# Reading a nanobody interface on a PadR-like regulator

The target is a transcriptional regulator of the PadR-like family, and the binder is a 118-residue nanobody. The site is mostly helical, joining a stretch near the target's C-terminus and the loop after it to helices earlier in the chain.

Target sequence: MSTDLGTAEGMESRELVHFVTQQTRFALINNILQHPEQLPSMYELEELNPSVSEATVYKHVQKLIDAGIVKEVALDDDQRRQGYPWKFYGLTENGREFLDDHNLLAAEETLQQIYKTISDKPEKMVKYENAPRPEDA

Starting nanobody: QVQLVESGGGLVQAGGSLRLSCAASGSTFSLATFGWYRQAPGKQRDFLAVITSDGSTNYADSVKGRFTISRDNAKNTAYLQMNSLKVEDTAVYYCAAFLERYGGGPYWGQGTQVTVSS

A model of the two together, with the target as the first chain:
Amino acid sequence: MSTDLGTAEGMESRELVHFVTQQTRFALINNILQHPEQLPSMYELEELNPSVSEATVYKHVQKLIDAGIVKEVALDDDQRRQGYPWKFYGLTENGREFLDDHNLLAAEETLQQIYKTISDKPEKMVKYENAPRPEDA
Amino acid sequence: QVQLVESGGGLVQAGGSLRLSCAASGSTFSLATFGWYRQAPGKQRDFLAVITSDGSTNYADSVKGRFTISRDNAKNTAYLQMNSLKVEDTAVYYCAAFLERYGGGPYWGQGTQVTVSS
Repeated sequence: MSTDLGTAEGMESRELVHFVTQQTRFALINNILQHPEQLPSMYELEELNPSVSEATVYKHVQKLIDAGIVKEVALDDDQRRQGYPWKFYGLTENGREFLDDHNLLAAEETLQQIYKTISDKPEKMVKYENAPRPEDA
Repeated sequence: QVQLVESGGGLVQAGGSLRLSCAASGSTFSLATFGWYRQAPGKQRDFLAVITSDGSTNYADSVKGRFTISRDNAKNTAYLQMNSLKVEDTAVYYCAAFLERYGGGPYWGQGTQVTVSS
């Protein structure tokens, strides 16, 4: 064990700040913050990032999950409905604390107000936005 | 890429007024949403006001009725009219802009100092 001295650290704060502020990853974090449940589905994240491929959105969500910033939450099997989303993406407690400690949440209220002004959402996006989220997410 | 330059700050007596400007450069600015924020020494950056591209506005309770956000799309500029200023309004004031519908930004200006004396 080359780092068993209690000095084995996760990503340094500077590295993690750089990681979360990469253009696509930061856009995804902001999409979570602005969402009414703060729990968008993958489709909602893709729709909010039309200039980025679906594969790229998926890849960056996975990177945020692997870094402990984002969590995937799912409906129990008996709550899943055909044609509706059942996986959702939110910030972890540690992820939110890290963002707050580095002043990366200052725009949260602005993002939420912008989202409330959207009047031309696709029908599927409205359906997915209104789909039930896990109660203990 | 968007660049924001705030201006209009300075020293003003309590009860007075100031008008802040936020000039943006970029061909897509007319689609941007603007926000105004402030940060007093030792405190977190606080939300004050927002104006969307369609002209809708919202304000923090602490400034409602005293501050008015506006924009001039022809000049790519947002404004914050600040009336009935109080010593508690002393802070660095920041403009923010959001370029994409939901994920672009925030892009921040460098800030302008407002000092309200009693």

The structures and binding effects here are all model predictions, and experiments might show something different. Residues are numbered sequentially along each chain, not by an antibody scheme. Each mutant is compared with the parent sequence, meaning the best design so far, and every substitution is in the nanobody.

## F98->I and P106->G

In CDR3, F98 lies against target A107, T110, L111 and I114, while P106 rests on target A107. What happens when F98->I and P106->G remove both rings?

Result: Predicted affinity decreases, and the mutant has no reliable docking position. Glycine may loosen a loop that proline held steady, though either substitution could be responsible.

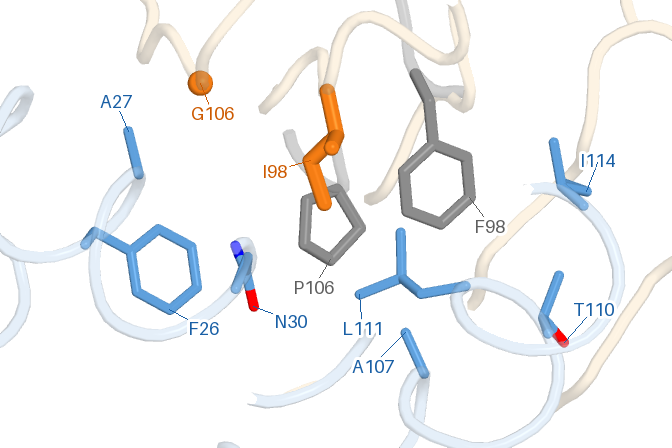
F98->I and P106->G near target A107, T110 and I114, with old side chains gray, new ones orange and target residues blue. In every panel, a dashed line is a polar contact in that particular model; the discussion ignores those that don't recur across predictions.

## F98->L and G103->W

F98->L swaps the same ring for a flexible hydrocarbon. G103->W enlarges a CDR3 residue that only grazes target A27, N30 and N31. Is there room for tryptophan?

Result: Predicted affinity decreases sharply. No trustworthy complex emerges, perhaps because the large side chain crowds the loop's approach.

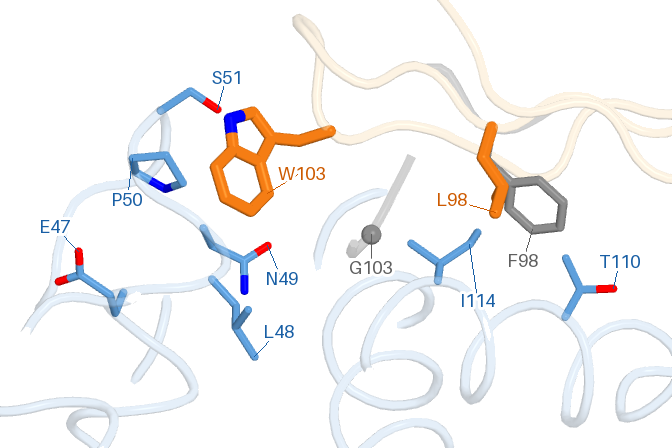
G103->W and F98->L, laid onto the parent's pose, near target L48, N49 and I114.

## F98->W and G103->D

Now F98->W puts a larger ring by target L111 and I114, and G103->D places a negative charge by target N30 and N31. Does this pairing suit the surface?

Result: There is a large decrease in predicted affinity, with the binding mode left uncertain. Both a bulky and a small charged replacement for G103 have now accompanied losses, hinting that glycine itself matters.

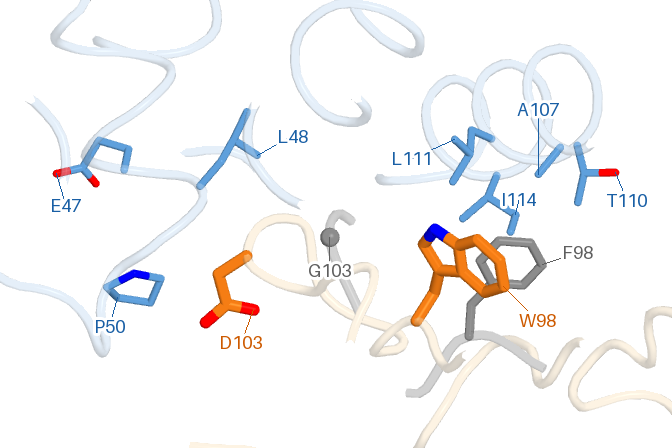
F98->W and G103->D near target L48, L111 and I114.

## R101->W and G103->F

R101 in CDR3 leans on target I118 and forms a salt bridge with target D120, while G103 makes only glancing contact. What do two aromatic residues, R101->W and G103->F, offer?

Result: Predicted affinity decreases steeply, and the nanobody finds no convincing fit. Tryptophan cannot form the salt bridge, and phenylalanine may crowd the loop.

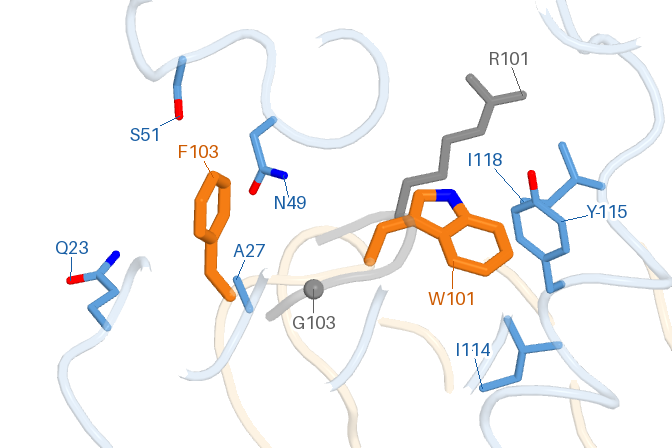
R101->W and G103->F near target A27, Y115 and I118.

## N58->Y and P106->S

N58 in CDR2 touches and hydrogen-bonds to target Q113, and P106 meets target A107. Can the hydroxyl-bearing side chains of N58->Y and P106->S serve instead?

Result: The pair decreases predicted affinity. The placement is too uncertain to read contacts, but tyrosine may overshoot the hydrogen bond, and serine lacks proline's rigidity.

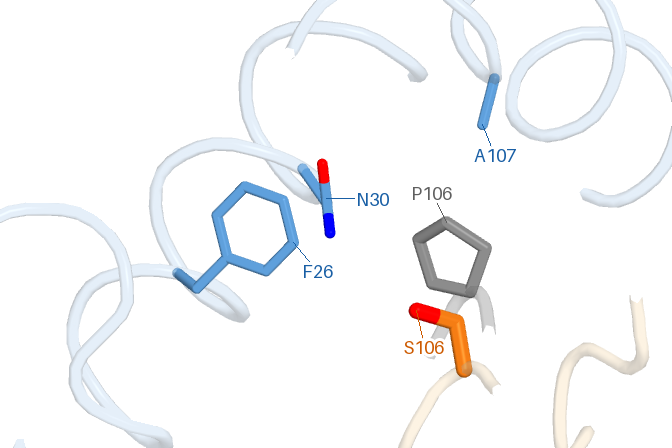
P106->S, laid onto the parent's pose, near target F26, N30 and A107.

## V50->Q and G103->Q

V50 in CDR2 sits against target T110 and Q113, and G103 skims target N30 and N31. With these polar neighbors, how do V50->Q and G103->Q fare?

Result: Predicted affinity decreases greatly, with no dependable binding geometry. A hydrogen-bonding side chain helps only if it fits, and glutamine may be too long at either position.

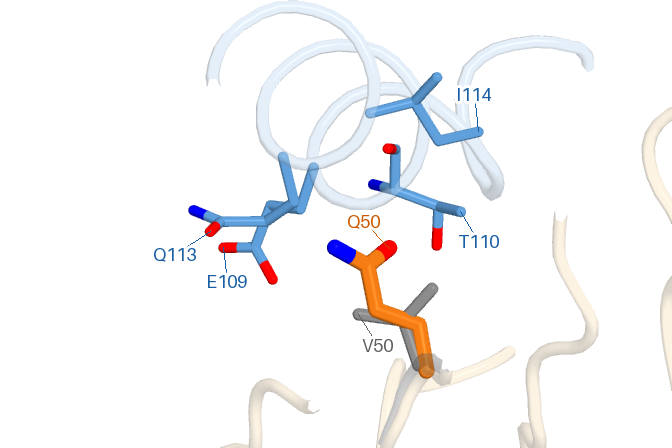
V50->Q, laid onto the parent's pose, near target T110, Q113 and I114.

## T33->Y and Y102->I

T33 in CDR1 touches target I114, while Y102 in CDR3 spans target L48 and I118. What follows when T33->Y adds a ring and Y102->I removes one?

Result: A decrease in predicted affinity follows, and the complex is poorly defined. Isoleucine may be too short to span both target residues, though the effect of T33->Y cannot be separated.

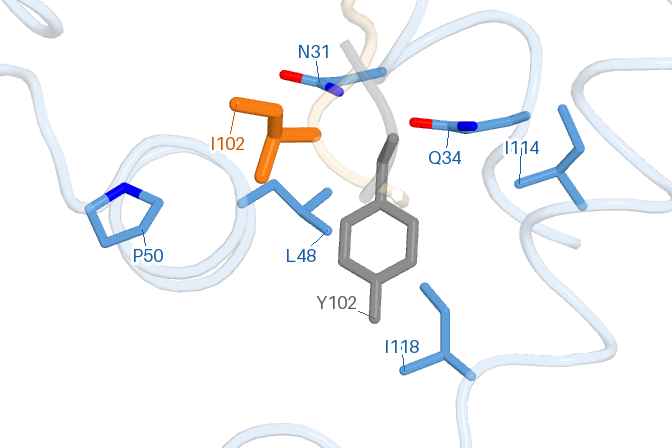
Y102->I near target L48, I114 and I118.

## T52->L and G105->D

T52 in CDR2 contacts target T117, and the backbone of G105 in CDR3 hydrogen-bonds to target N30. How does the interface respond to T52->L and G105->D?

Result: Predicted affinity increases greatly, and this mutant becomes the parent sequence. L52 reaches target I118 as well as T117, plausibly burying more nonpolar surface. D105 lies against target F26, and the backbone bond to target N30 passes to nanobody G104. Framework F47 gains contact with target Q113, while V50 loses target T110. The gain belongs to the pair.

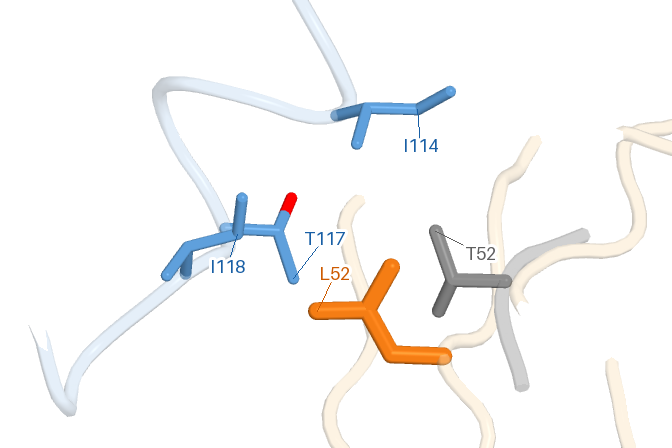
T52->L near target I114, T117 and I118.

## F29->S and F98->G

F29 in CDR1 has no lasting contact with the target, whereas F98 now touches target T110, L111 and I114. What comes of trimming both with F29->S and F98->G?

Result: Predicted affinity increases, so both substitutions are kept. Neither new residue holds a steady contact, and G104 loses its bond to target N30, so the contacts do not explain the gain. Glycine may let CDR3 settle in a way that isoleucine, leucine and tryptophan would not, but those were tried in another parent, and F29->S may contribute.

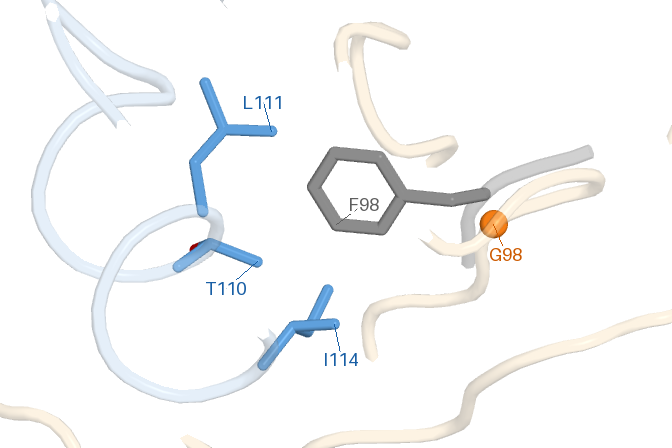
F98->G near target T110, L111 and I114.

## T57->S and N58->Q

In CDR2, T57 brushes target T117, while N58 rests on it and hydrogen-bonds to target Q113. Are the conservative substitutions T57->S and N58->Q tolerated?

Result: Predicted affinity decreases markedly, and the docking becomes unreliable. Glutamine keeps the amide but adds a carbon, which may misplace the hydrogen bond.

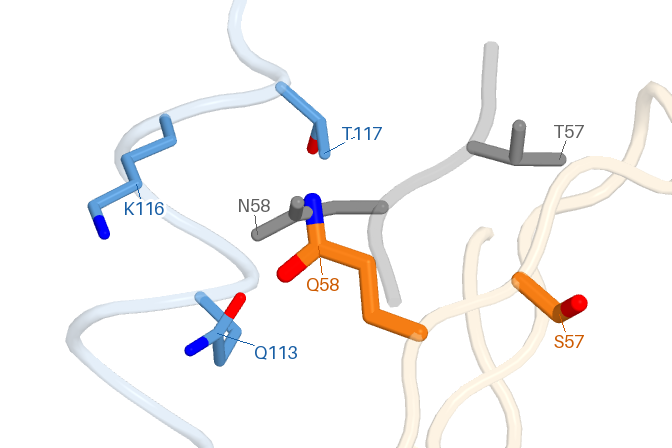
N58->Q and T57->S near target Q113, K116 and T117.

## S56->G and N58->K

S56 in CDR2 lightly touches target T117 and S119, and N58 still bonds to target Q113. What do S56->G and N58->K do to this edge?

Result: They bring a large decrease in predicted affinity, without a credible bound arrangement. Lysine may be repelled by target K116, but excess length would better explain the losses with tyrosine and glutamine too.

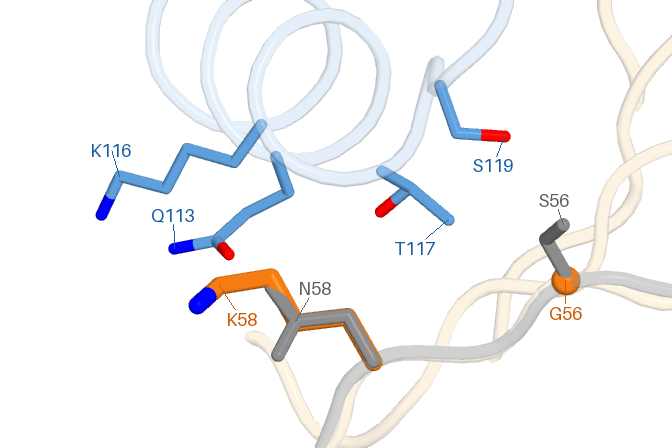
N58->K and S56->G, laid onto the parent's pose, near target Q113, K116 and T117.

## R101->V and G103->T

Besides meeting target I118 and D120, R101 now makes a backbone hydrogen bond to target Q34. The G103 backbone bonds to target N30 and Q34. Can the loop accommodate R101->V and G103->T?

Result: Predicted affinity decreases sharply, and the nanobody binds in a different pose. V101 has no persistent contact, and T103 merely skims the surface around target N30, Q34 and L48. The salt bridge is gone, and two branched side chains probably disfavor the backbone shape that made the hydrogen bonds.

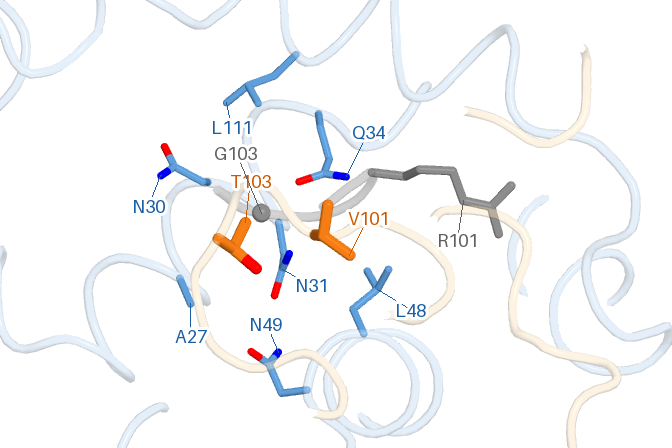
G103->T and R101->V near target N30, Q34 and L48.

## S56->Y and R101->F

S56 sits at the fringe by target T117 and S119, while R101 engages target Q34, I118 and D120. Could the rings of S56->Y and R101->F trade charge pairing for packing?

Result: The decrease in predicted affinity is large, and no clear binding mode remains. Like tryptophan and valine, phenylalanine cannot pair with target D120, a likely shared cause.

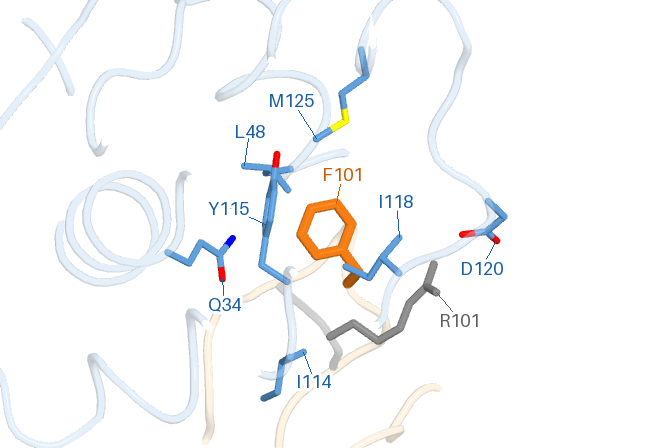
R101->F near target Q34, I118 and D120.

## T57->H and D105->H

T57 grazes target T117. D105 rests on target F26 and, in this parent, hydrogen-bonds to target N30. What changes with T57->H and D105->H?

Result: Predicted affinity decreases substantially. H57 still only grazes target T117, but H105 leaves target F26 and N30 for I114. The backbone bonds from R101 and G103 to target Q34, and from G103 to N30, disappear. This suggests that histidine at 105 rearranges CDR3.

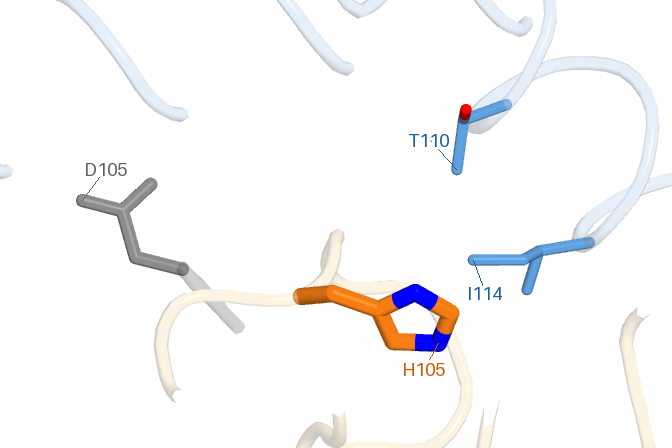
D105->H, with the old binder laid onto the new pose, near target T110 and I114.

## L52->F and D105->R

L52 covers target T117 and I118, and D105 meets target F26 and N30. How do the larger residues of L52->F and D105->R perform?

Result: Here predicted affinity decreases heavily, and the fit is unresolved. Arginine, like histidine, may be too large beside target N30, and a rigid ring may fit less well than leucine at 52.

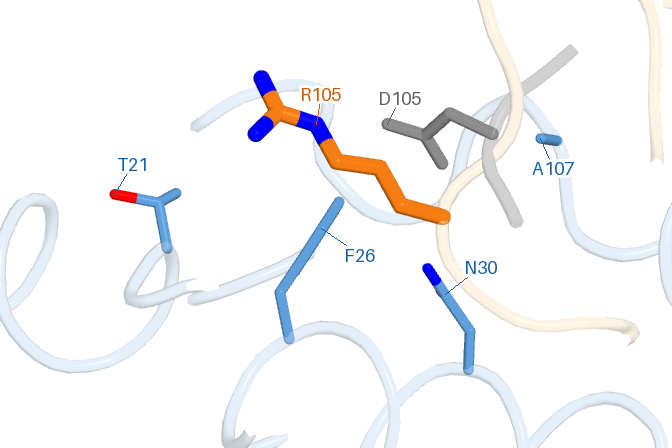
D105->R near target F26, N30 and A107.

## T33->F and D105->N

T33 touches target I114, while D105 contacts target F26 and N30. What happens when T33->F adds a ring and D105->N removes a charge?

Result: Predicted affinity increases, making this the new parent sequence. F33 covers target T110 as well as I114, and framework Y37 gains a hydrogen bond to the target T110 backbone. N105 keeps both of aspartate's contacts, so these do not need the charge. F33 may use space vacated by F98, which was still present when T33->Y was tried, though neither substitution is tested alone.

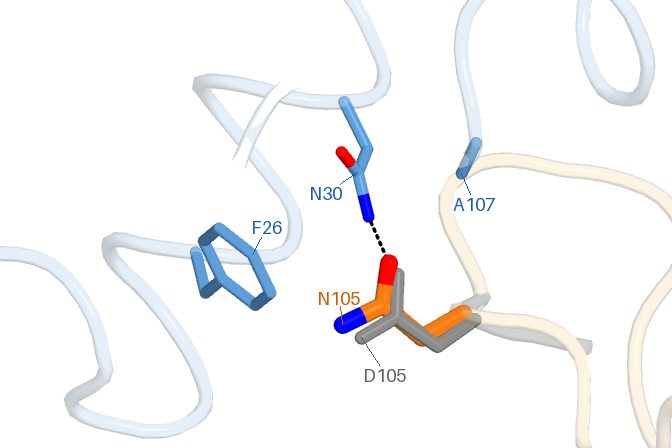
D105->N near target F26, N30 and A107.

## Y102->F and P106->F

Y102 now lies against target L48, Y115 and I118, and P106 against target A107. Do Y102->F and P106->F suit these largely nonpolar surroundings?

Result: Predicted affinity decreases strongly. F102 keeps the same partners, and F106 adds target T110 and L111. However, Y37 loses its bond to the target T110 backbone, and N105 leaves target F26. The ring at 106 may displace its neighbors, although losing the tyrosine hydroxyl could also matter.

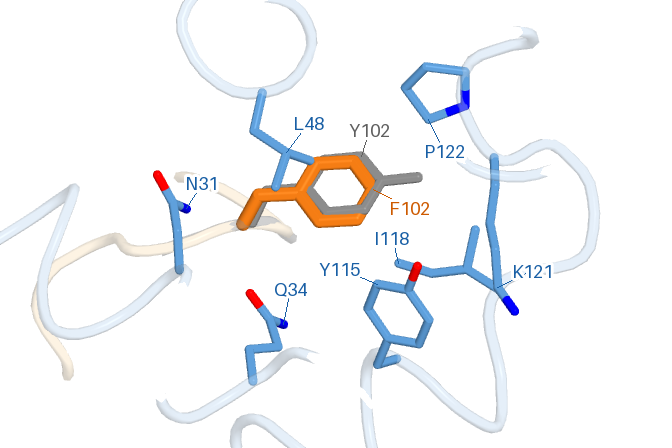
Y102->F near target L48, Y115 and I118.

## Y102->R and N105->D

Y102 occupies the patch of target L48, Y115 and I118, and N105 meets target F26 and N30. What is the effect of adding opposite charges through Y102->R and N105->D?

Result: A steep decrease in predicted affinity comes with an uncertain complex. Aspartate worked at 105 in earlier parents, so the likelier cause is arginine's charge on a nonpolar patch.

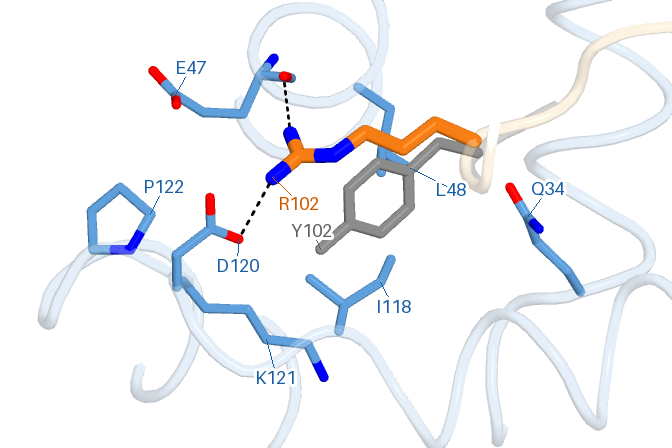
Y102->R near target L48, I118 and D120.

## What this target wants from a binder

The best design carries F29->S, T33->F, T52->L, F98->G and G105->N. Its interface is modelled confidently, and its predicted affinity is far higher than that of the starting nanobody.

Final sequence: QVQLVESGGGLVQAGGSLRLSCAASGSTSSLAFFGWYRQAPGKQRDFLAVILSDGSTNYADSVKGRFTISRDNAKNTAYLQMNSLKVEDTAVYYCAAGLERYGGNPYWGQGTQVTVSS

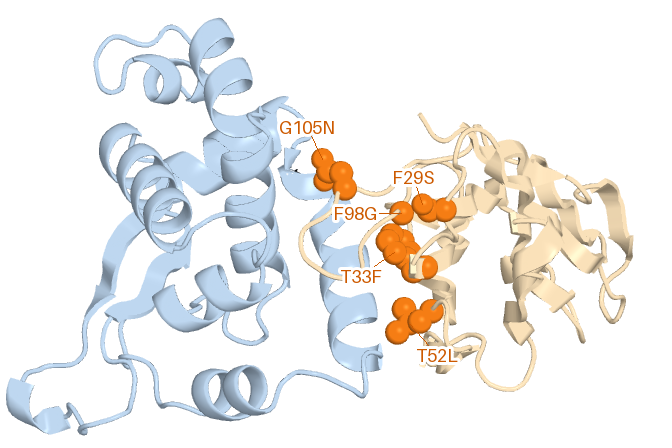
The final complex, with the target pale blue, the binder pale orange and side chains that differ from the start as orange spheres.

Along the target's C-terminal stretch, the predictions favor well-sized nonpolar side chains: F33 on target T110 and I114, L52 on target T117 and I118, and P106 on target A107. Nanobody Y37 hydrogen-bonds to target T110, while F47, V50 and the short amide of N58 surround target Q113.

In CDR3, they favor R101 for its salt bridge to target D120 and Y102 for the patch of target L48, Y115 and I118. They also favor glycine at 103, whose backbone bonds to target N30 and Q34, and a compact polar residue at 105 beside target F26 and N30. Position 98 can do without a side chain.

Since substitutions always come in pairs, each preference is an inference. The predictions argue against adding any side chain at 103, removing the charge at 101, lengthening 58, putting bulk at 105, or replacing Y102 or P106. Extra contact is favored when the surrounding hydrogen bonds survive it.